Biochemist: How does a nanobody grip a helical surface where greasy side chains lie among acids and bases? It has to cover the hydrocarbon without stranding a charge. The target is a CdiI immunity protein domain-containing protein from Chloroflexota.

Target sequence: MDATLTKIQNLERIYIGGFGDDFMDRALDKLMAQQRSEDEISLRVLQADLAELEQRYGIRSDEFAQRYRQGGVGDAADFVEWNALYRMYTKVQNRLSLLQG

Starting nanobody: QVQLVESGGGLVQAGGSLRLSCGASGTNFRIVKMGWYRQASGKQRELVASILRDGSTIYADSVKGRFTISRDNAKNTVYLQMNSLKPEDTAVYYCKARVIDDGSLGAYWGQGTQVTVSS

Backbone model:
């Protein structure tokens, strides 16, 4: 991971120094587009899973997550899954916003 | 259509280990999330572990530290390594996959594999 961050930092220096080219631009565009597509697909699946739980229990996932952190929810077998899905959803949503910026 | 095939279930003594596998097959599909659920006799099916395509994982509290989920995206296969098994882990274990097939969302379940942990 540290080695990869260094590669990214070196690419930044290359572009700031004026050494970027069309090959590098196209490779980066393709990589970013692929990652955006992956996150969009994951988000659709996570949204569908969350919607099923919201419909089953009659509350929104953000409200559920708040109550779950406070320890105020019941014993339903789904609640560990629901909380973890919501955390995944927010992580993917945040990553997608960075890819679109 | 996607077909899921589980393997690796069986009978094991308490404290033992098992490794479950679930392979997905079919055409024109993309697996986004895979996971394991279990259903003990007379109880609701419950999450055991799930893994997203990026490697992010979910575990039920009752199995954390004992079970490890992993996936091989090239083979469309998910694994569940179950260590330090307890009689309470006795259940039918089901594989579930969430897929995207030509823009449509789908969910598929395996037939289940029995895991029995004896005292």
């Amino acid at each position: 991971m540290d080695a990869t961050l260094t590669k990214i930092q070196n690419l930044e220096r290359i572009y700031i120094g004026g050494f970027g080219d069309d090959f590098m631009d196209r490779a980066l565009d393709k990589l970013m587009a692929q990652q955006r597509s992956e996150d969009e697909i994951s988000l659709r699946v996570l949204q569908a899973d969350l919607a099923e739980l919201e419909q089953r229990y009659g509350i929104r996932s953000d409200e559920f997550a708040q109550r779950y952190r406070q320890g105020g929810v019941g014993d339903a077998a789904d609640f560990v899954e629901w909380n973890a899905l919501y955390r995944m959803y927010t992580k993917v949503q945040n990553r997608l916003s960075l890819l679109q910026g | 259509q996607v077909q899921l095939v589980e393997s690796g279930g069986g009978l094991v003594q308490a404290g033992g280990s098992l490794r479950l596998s679930c392979g997905a097959s079919g055409t024109n599909f993309r697996i986004v999330k895979m996971g394991w659920y279990r259903q003990a006799s007379g109880k609701q099916r419950e999450l055991v572990a799930s893994i997203l395509r990026d490697g992010s994982t979910i575990y039920a509290d009752s199995v954390k530290g004992r079970f490890t989920i992993s996936r091989d995206n090239a083979k469309n296969t998910v694994y569940l390594q179950m260590n330090s098994l307890k009689p309470e882990d006795t259940a039918v274990y089901y594989c579930k996959a969430r897929v995207i097939d030509d823009g449509s969302l789908g969910a598929y379940w395996g037939q289940g594999t029995q895991v029995t942990v004896s005292s």

Structural biologist: All structures and binding outcomes here come from computation, and none is a measurement. Numbering is sequential along each chain, with no antibody scheme. At the start, the binder's V32, L52 and I58 cover nonpolar parts of the target, including V45 and M88, while salt bridges reach the target's E38, D49 and R95.

Biochemist: What does L52I/R98T do to the binder?

Structural biologist: Predicted binding is far weaker than at the start. L52, in CDR2, lay against the target's S42 and M88, while R98, in CDR3, touched V45 and paired with D49 and E52. The mutant cannot be placed with confidence. Branching nearer the backbone may spoil the fit at 52, or losing the positive charge may matter, but the effects are inseparable. The starting design remains the current lead.

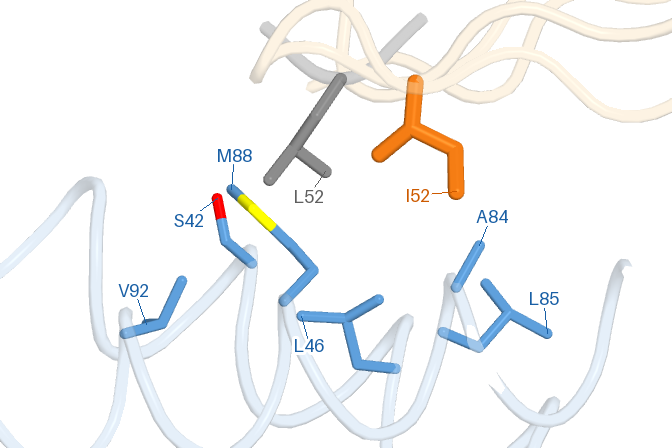
L52I near the target's S42, L46 and M88, with the old side chain gray, the new one orange and target residues blue. These views use one predicted model apiece and draw its polar contacts as dashes; a bond that most other predictions lack is treated as absent in the text.

Biochemist: What about D54G/S56Y, both in CDR2?

Structural biologist: Predicted affinity is higher, and this becomes the current lead. Glycine gives up D54's salt bridge to the target's R95. Where S56 hydrogen-bonded to the target's K91, tyrosine bonds to D39 and R95 and lies across M88, V92 and R95. The binder's L52 also reaches the target's L46. Added burial could help, as could glycine's backbone freedom, so neither edit gets sole credit.

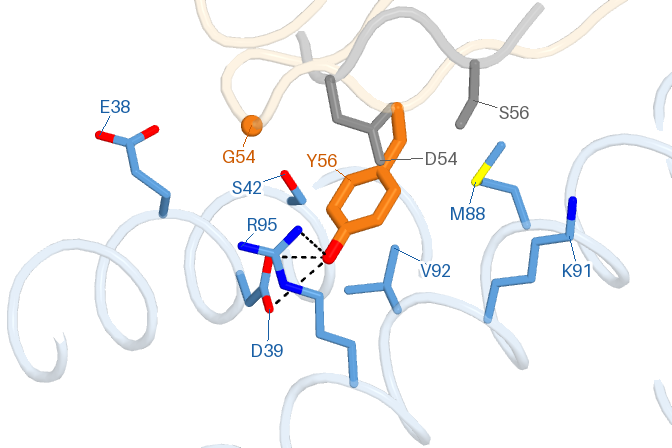
D54G/S56Y with the target's D39, M88, K91, V92 and R95.

Biochemist: And L52D?

Structural biologist: It is predicted to impair binding severely, so leucine stays. In the current lead, L52 rests on the target's S42 and L46; with aspartate, no reliable pose emerges. A carboxylate is costly to strip of water, and it probably cannot replace leucine in this largely nonpolar spot.

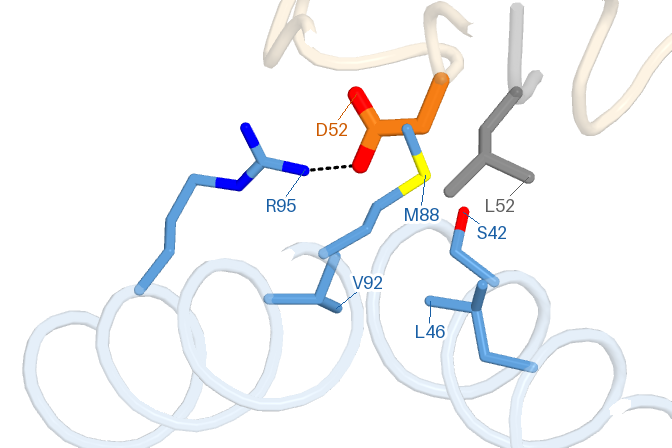
L52D beside the target's S42, L46 and M88.

Biochemist: How does R53K/Y56S fare?

Structural biologist: Predicted affinity is about level with the current lead, which stands. Lysine only grazes the target's E38, where arginine made a salt bridge. Serine loses tyrosine's hydrogen bonds and packing, merely brushing the target's M88. The contacts don't explain why this costs so little, and it cautions against crediting tyrosine for the earlier gain.

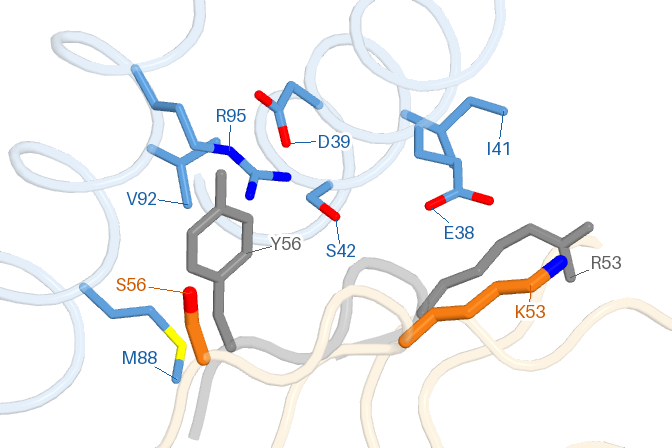
R53K/Y56S with the target's E38, D39, M88, V92 and R95.

Biochemist: What happens with V32D/R53G?

Structural biologist: Predicted binding is essentially unchanged, and neither edit is kept. In CDR1, V32 touched the target's I41 and V45, whereas aspartate retains only I41. Glycine at 53 drops the bridge to the target's E38. That bridge again looks dispensable, perhaps because the binder's R30 also pairs with E38.

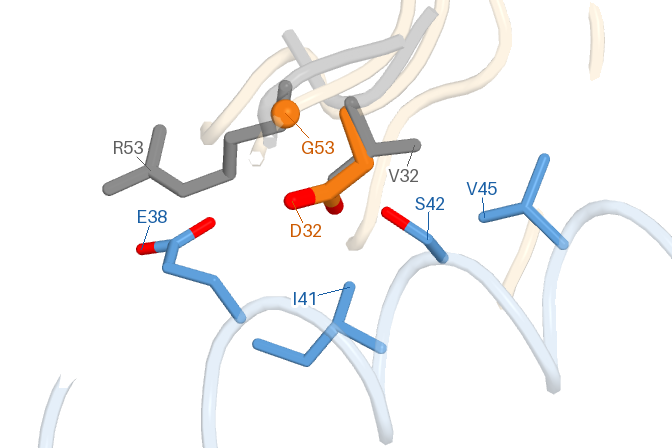
V32D/R53G near the target's E38, I41, S42 and V45.

Biochemist: And R53S/I58E?

Structural biologist: This mutant is more likely to bind, by the model, and takes over as the current lead. Serine trades the salt bridge to the target's E38 for a hydrogen bond. At 58, in CDR2, isoleucine touched the target's A84 and M88. Glutamate keeps both contacts and adds salt bridges to R87 and K91. Its methylenes can cover nonpolar surface while its tip meets two bases, an attractive explanation, though the edits come as a pair.

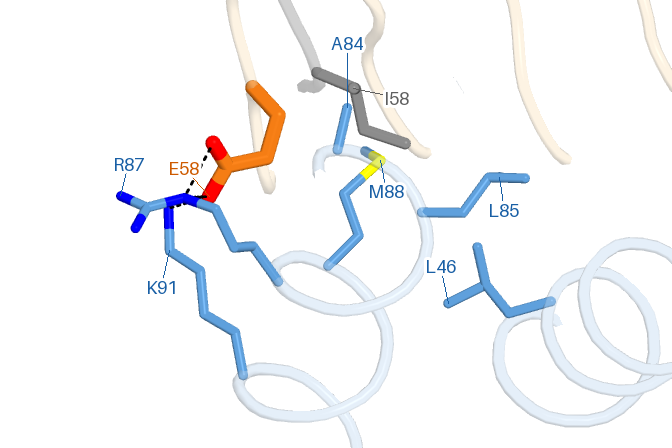
I58E among the target's A84, R87, M88 and K91.

Biochemist: What comes of L52E/Y56R?

Structural biologist: Predicted affinity is much lower, and the current lead holds. L52 was against the target's S42, L46 and M88, and Y56 against K91, V92 and R95, with a hydrogen bond to R95. The mutant has no dependable pose. Glutamate would put charge into a greasy patch, and arginine would face two positive target residues. Either could be responsible.

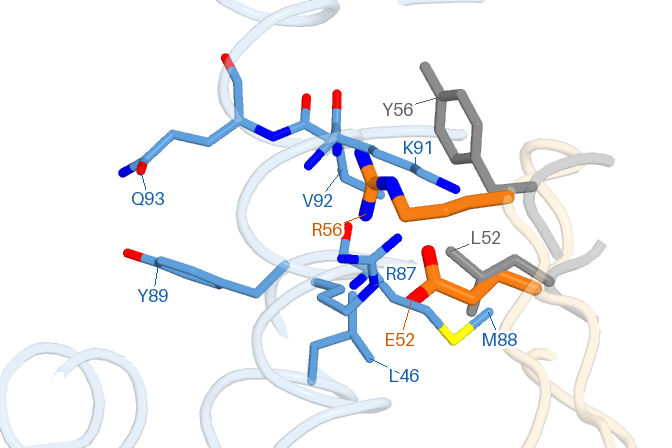
L52E/Y56R laid onto the earlier design's pose, near the target's L46, M88, K91 and V92.

Biochemist: What about K33R/S53N?

Structural biologist: The pair is predicted to improve binding and becomes the current lead. K33, in CDR1, paired with the target's D49 and touched L46. Arginine keeps the salt bridge and now lies against L85. Asparagine hydrogen-bonds to the target's E38, as serine did. Arginine's broad, flat end may suit an acid bordered by leucines, but this mutant doesn't isolate it.

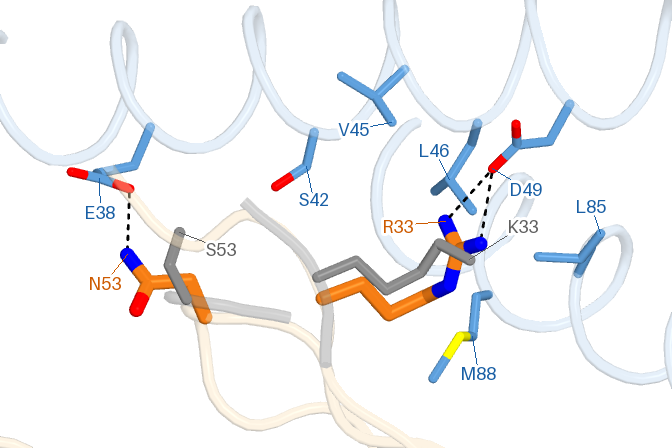
K33R/S53N with the target's E38, L46, D49 and L85.

Biochemist: How does S50K/N53V compare?

Structural biologist: It is far less likely to bind, by the model, so both edits are dropped. S50, in CDR2, sat against the target's M88. Lysine reaches E81, L85 and M88 and even forms a salt bridge with E81, while valine loses the hydrogen bond to E38. The pose shifts, pulling the binder's R33 off the target's L85 and its framework L47 off E81. Lysine may be too bulky here, although valine could share the blame.

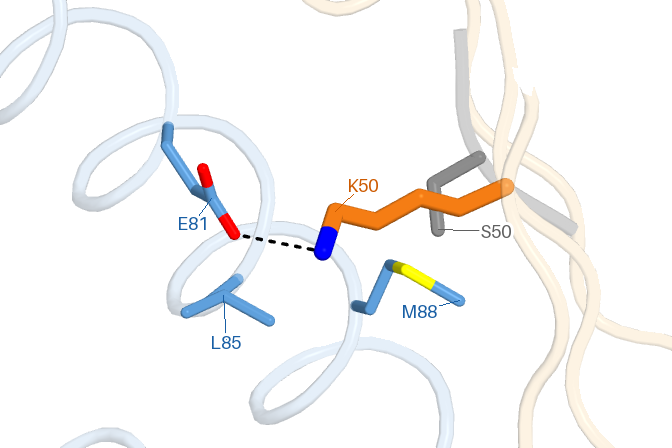
S50K against the target's E81, L85 and M88.

Biochemist: And V32W?

Structural biologist: Predicted affinity hardly moves, and valine stays. In the current lead it touches the target's S42 and V45; tryptophan covers those plus E38 and I41. There seems to be room for a large ring, but more contact brings no clear predicted benefit.

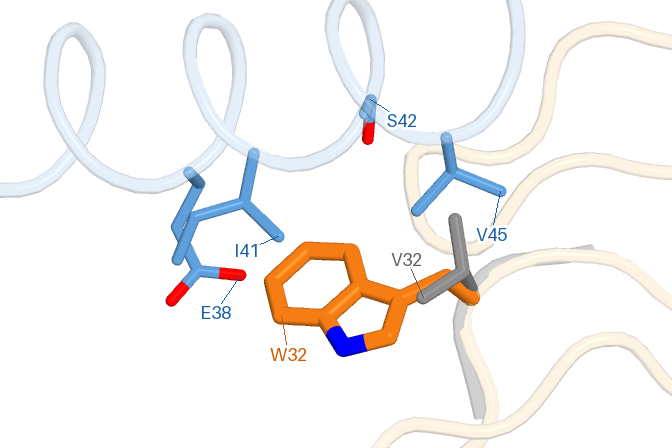
V32W beside the target's E38, I41, S42 and V45.

Biochemist: What does Y56I do?

Structural biologist: Predicted binding is stronger, making this the current lead. Tyrosine lay on the target's K91, V92 and R95. Isoleucine keeps all three and adds M88, while the binder's R33 gains contact with L46 and M88. This time the gain belongs to one edit. A compact aliphatic group probably nestles among methionine, valine and the hydrocarbon stems of the bases better than a ring does.

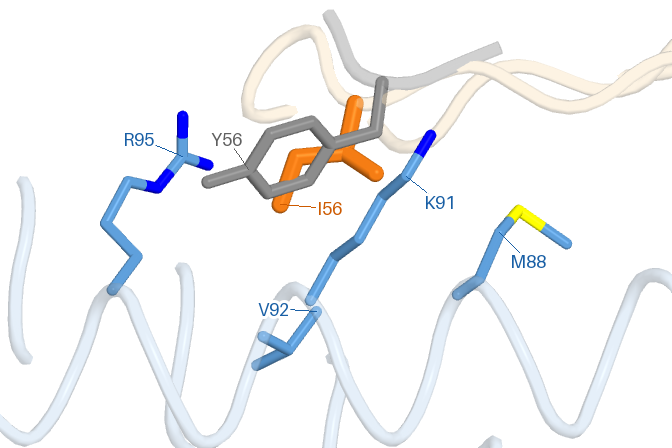
Y56I among the target's M88, K91, V92 and R95.

Biochemist: What about N28S/N53S?

Structural biologist: Predicted binding is much the same, so the current lead stays. Position 28, in CDR1, has no lasting contact with either side chain. At 53, serine loses asparagine's hydrogen bond and packing against the target's E38, suggesting that these contribute little.

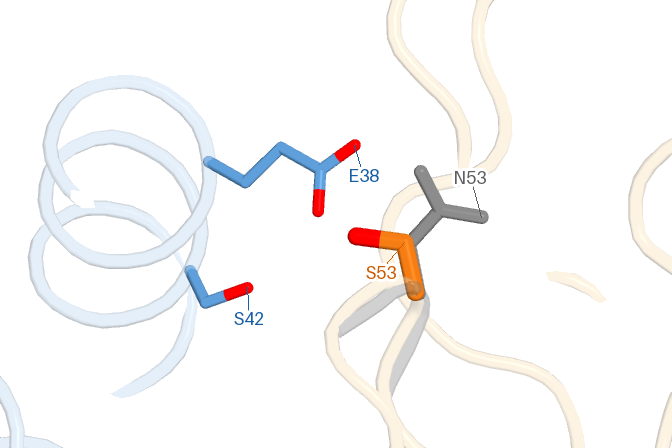
N53S near the target's E38 and S42.

Biochemist: And I31T/D101V?

Structural biologist: There is no appreciable change in predicted affinity, and neither is kept. I31, in CDR1, had no stable contact, and threonine just skims the target's E38. Position 101, in CDR3, stays clear of the target before and after, which probably explains the indifference.

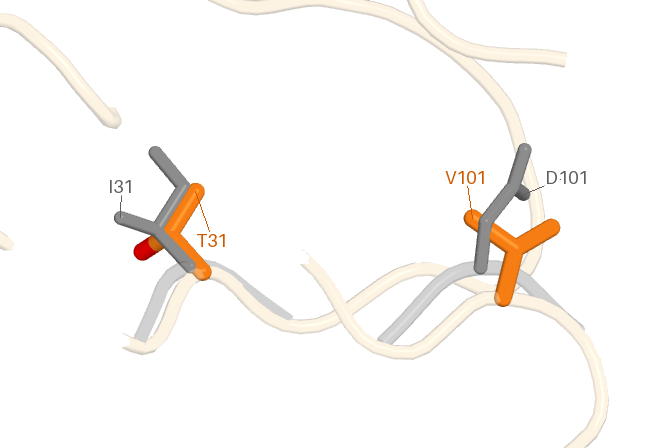
I31T/D101V, with no target residue close enough to be drawn.

Biochemist: How about I31T/D102G?

Structural biologist: It is about as likely to bind as the current lead, by the model, and is set aside. Neither 31 nor 102, in CDR3, holds a contact before or after. Elsewhere, the binder's L52 picks up the target's S42 and R33 lets go of L46, with no evident net effect.

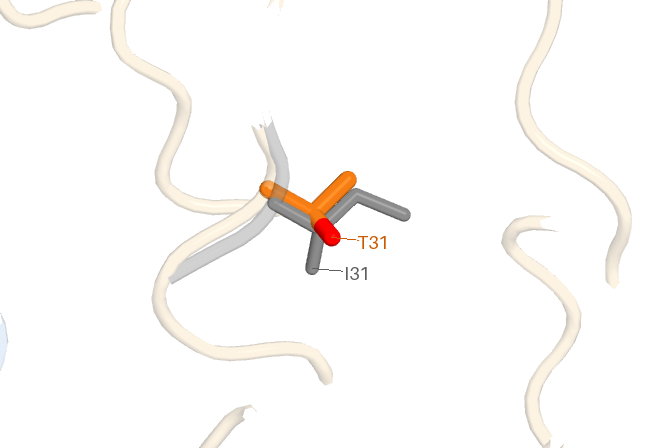
I31T, with no target residue near enough to show.

Biochemist: What does N53S/I100L give?

Structural biologist: Predicted affinity is similar, leaving the current lead in place. Serine here preserves the hydrogen bond to the target's E38, though not asparagine's packing. In CDR3, isoleucine and leucine at 100 both only graze the target's I41, so their difference in shape has little to act on.

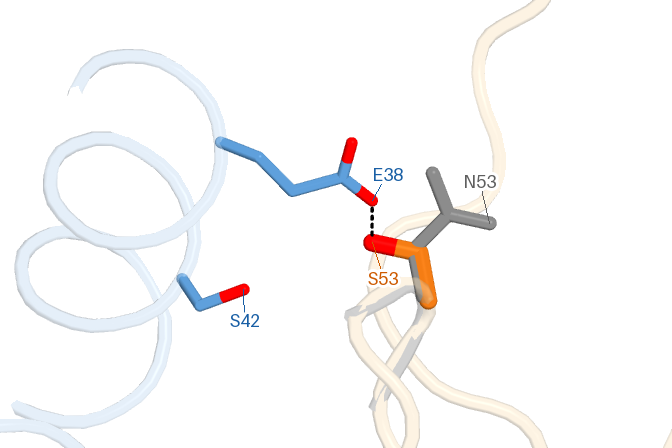
N53S beside the target's E38 and S42.

Biochemist: And L52G?

Structural biologist: Predicted binding is much weaker, so leucine is retained. It lay on the target's L46 and M88. With glycine the binder adopts a different pose, in which position 52 only brushes the target's D49. No charge is introduced, so leucine's nonpolar bulk itself appears to help seat the binder.

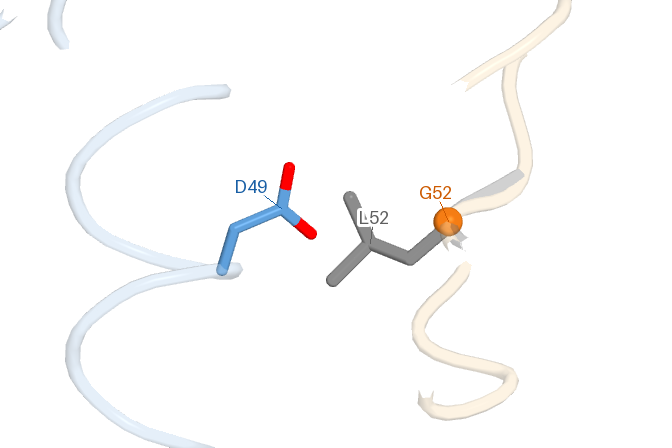
L52G near the target's D49, with the old binder laid onto the new pose.

Biochemist: What about N53S/V99A?

Structural biologist: The pair is predicted to leave binding about where it was, and is not adopted. Serine again takes over asparagine's hydrogen bond to the target's E38. Position 99, in CDR3, has no persistent target contact as valine or alanine.

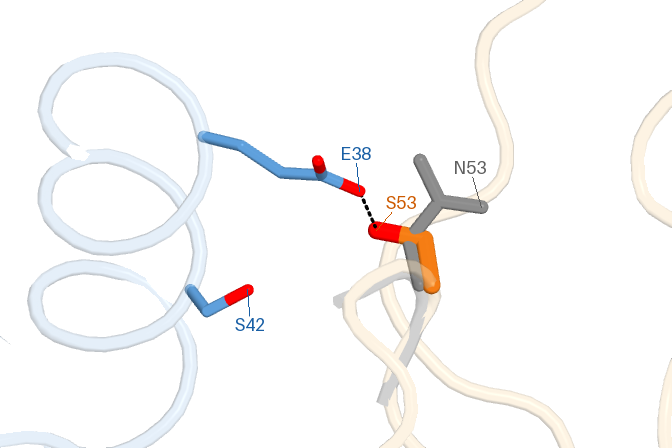
N53S with the target's E38 and S42.

Biochemist: Which design comes out best overall?

Structural biologist: The one reached with Y56I, which differs from the start by K33R/R53N/D54G/S56I/I58E. Its predicted affinity is far higher than the starting design's, and its interface is modelled with confidence.

Final nanobody: QVQLVESGGGLVQAGGSLRLSCGASGTNFRIVRMGWYRQASGKQRELVASILNGGITEYADSVKGRFTISRDNAKNTVYLQMNSLKPEDTAVYYCKARVIDDGSLGAYWGQGTQVTVSS

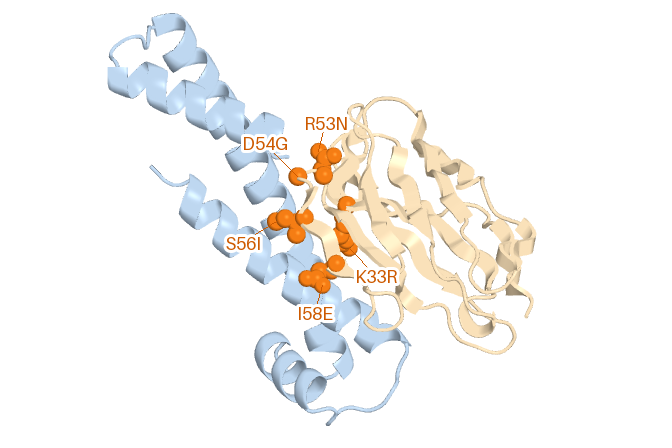
The whole final complex, with the target pale blue, the binder pale orange and side chains that differ from the start as orange spheres.

Biochemist: So what does this target want from a binder?

Structural biologist: The predictions favor nonpolar cover around the target's M88, with matched charges alongside. That means leucine at binder position 52, against the target's L46 and M88, and isoleucine at 56, against M88, K91, V92 and R95. Glutamate at 58 meets the target's R87 and K91, arginine at 33 meets D49, and glycine at 54 bonds to R95 through its backbone, though each of these three arrived with a partner edit. The binder's R98 also pairs with D49, and its Y37 and K96 engage E81.

Binder positions 32 and 53 accept varied side chains, and the edits at 28, 31 and 99 to 102 make little predicted difference. Above all, the predictions disfavor replacing L52 with an acid or glycine. On evidence from paired edits only, they also argue for caution with isoleucine at 52, lysine at 50, valine at 53, arginine at 56 and loss of R98.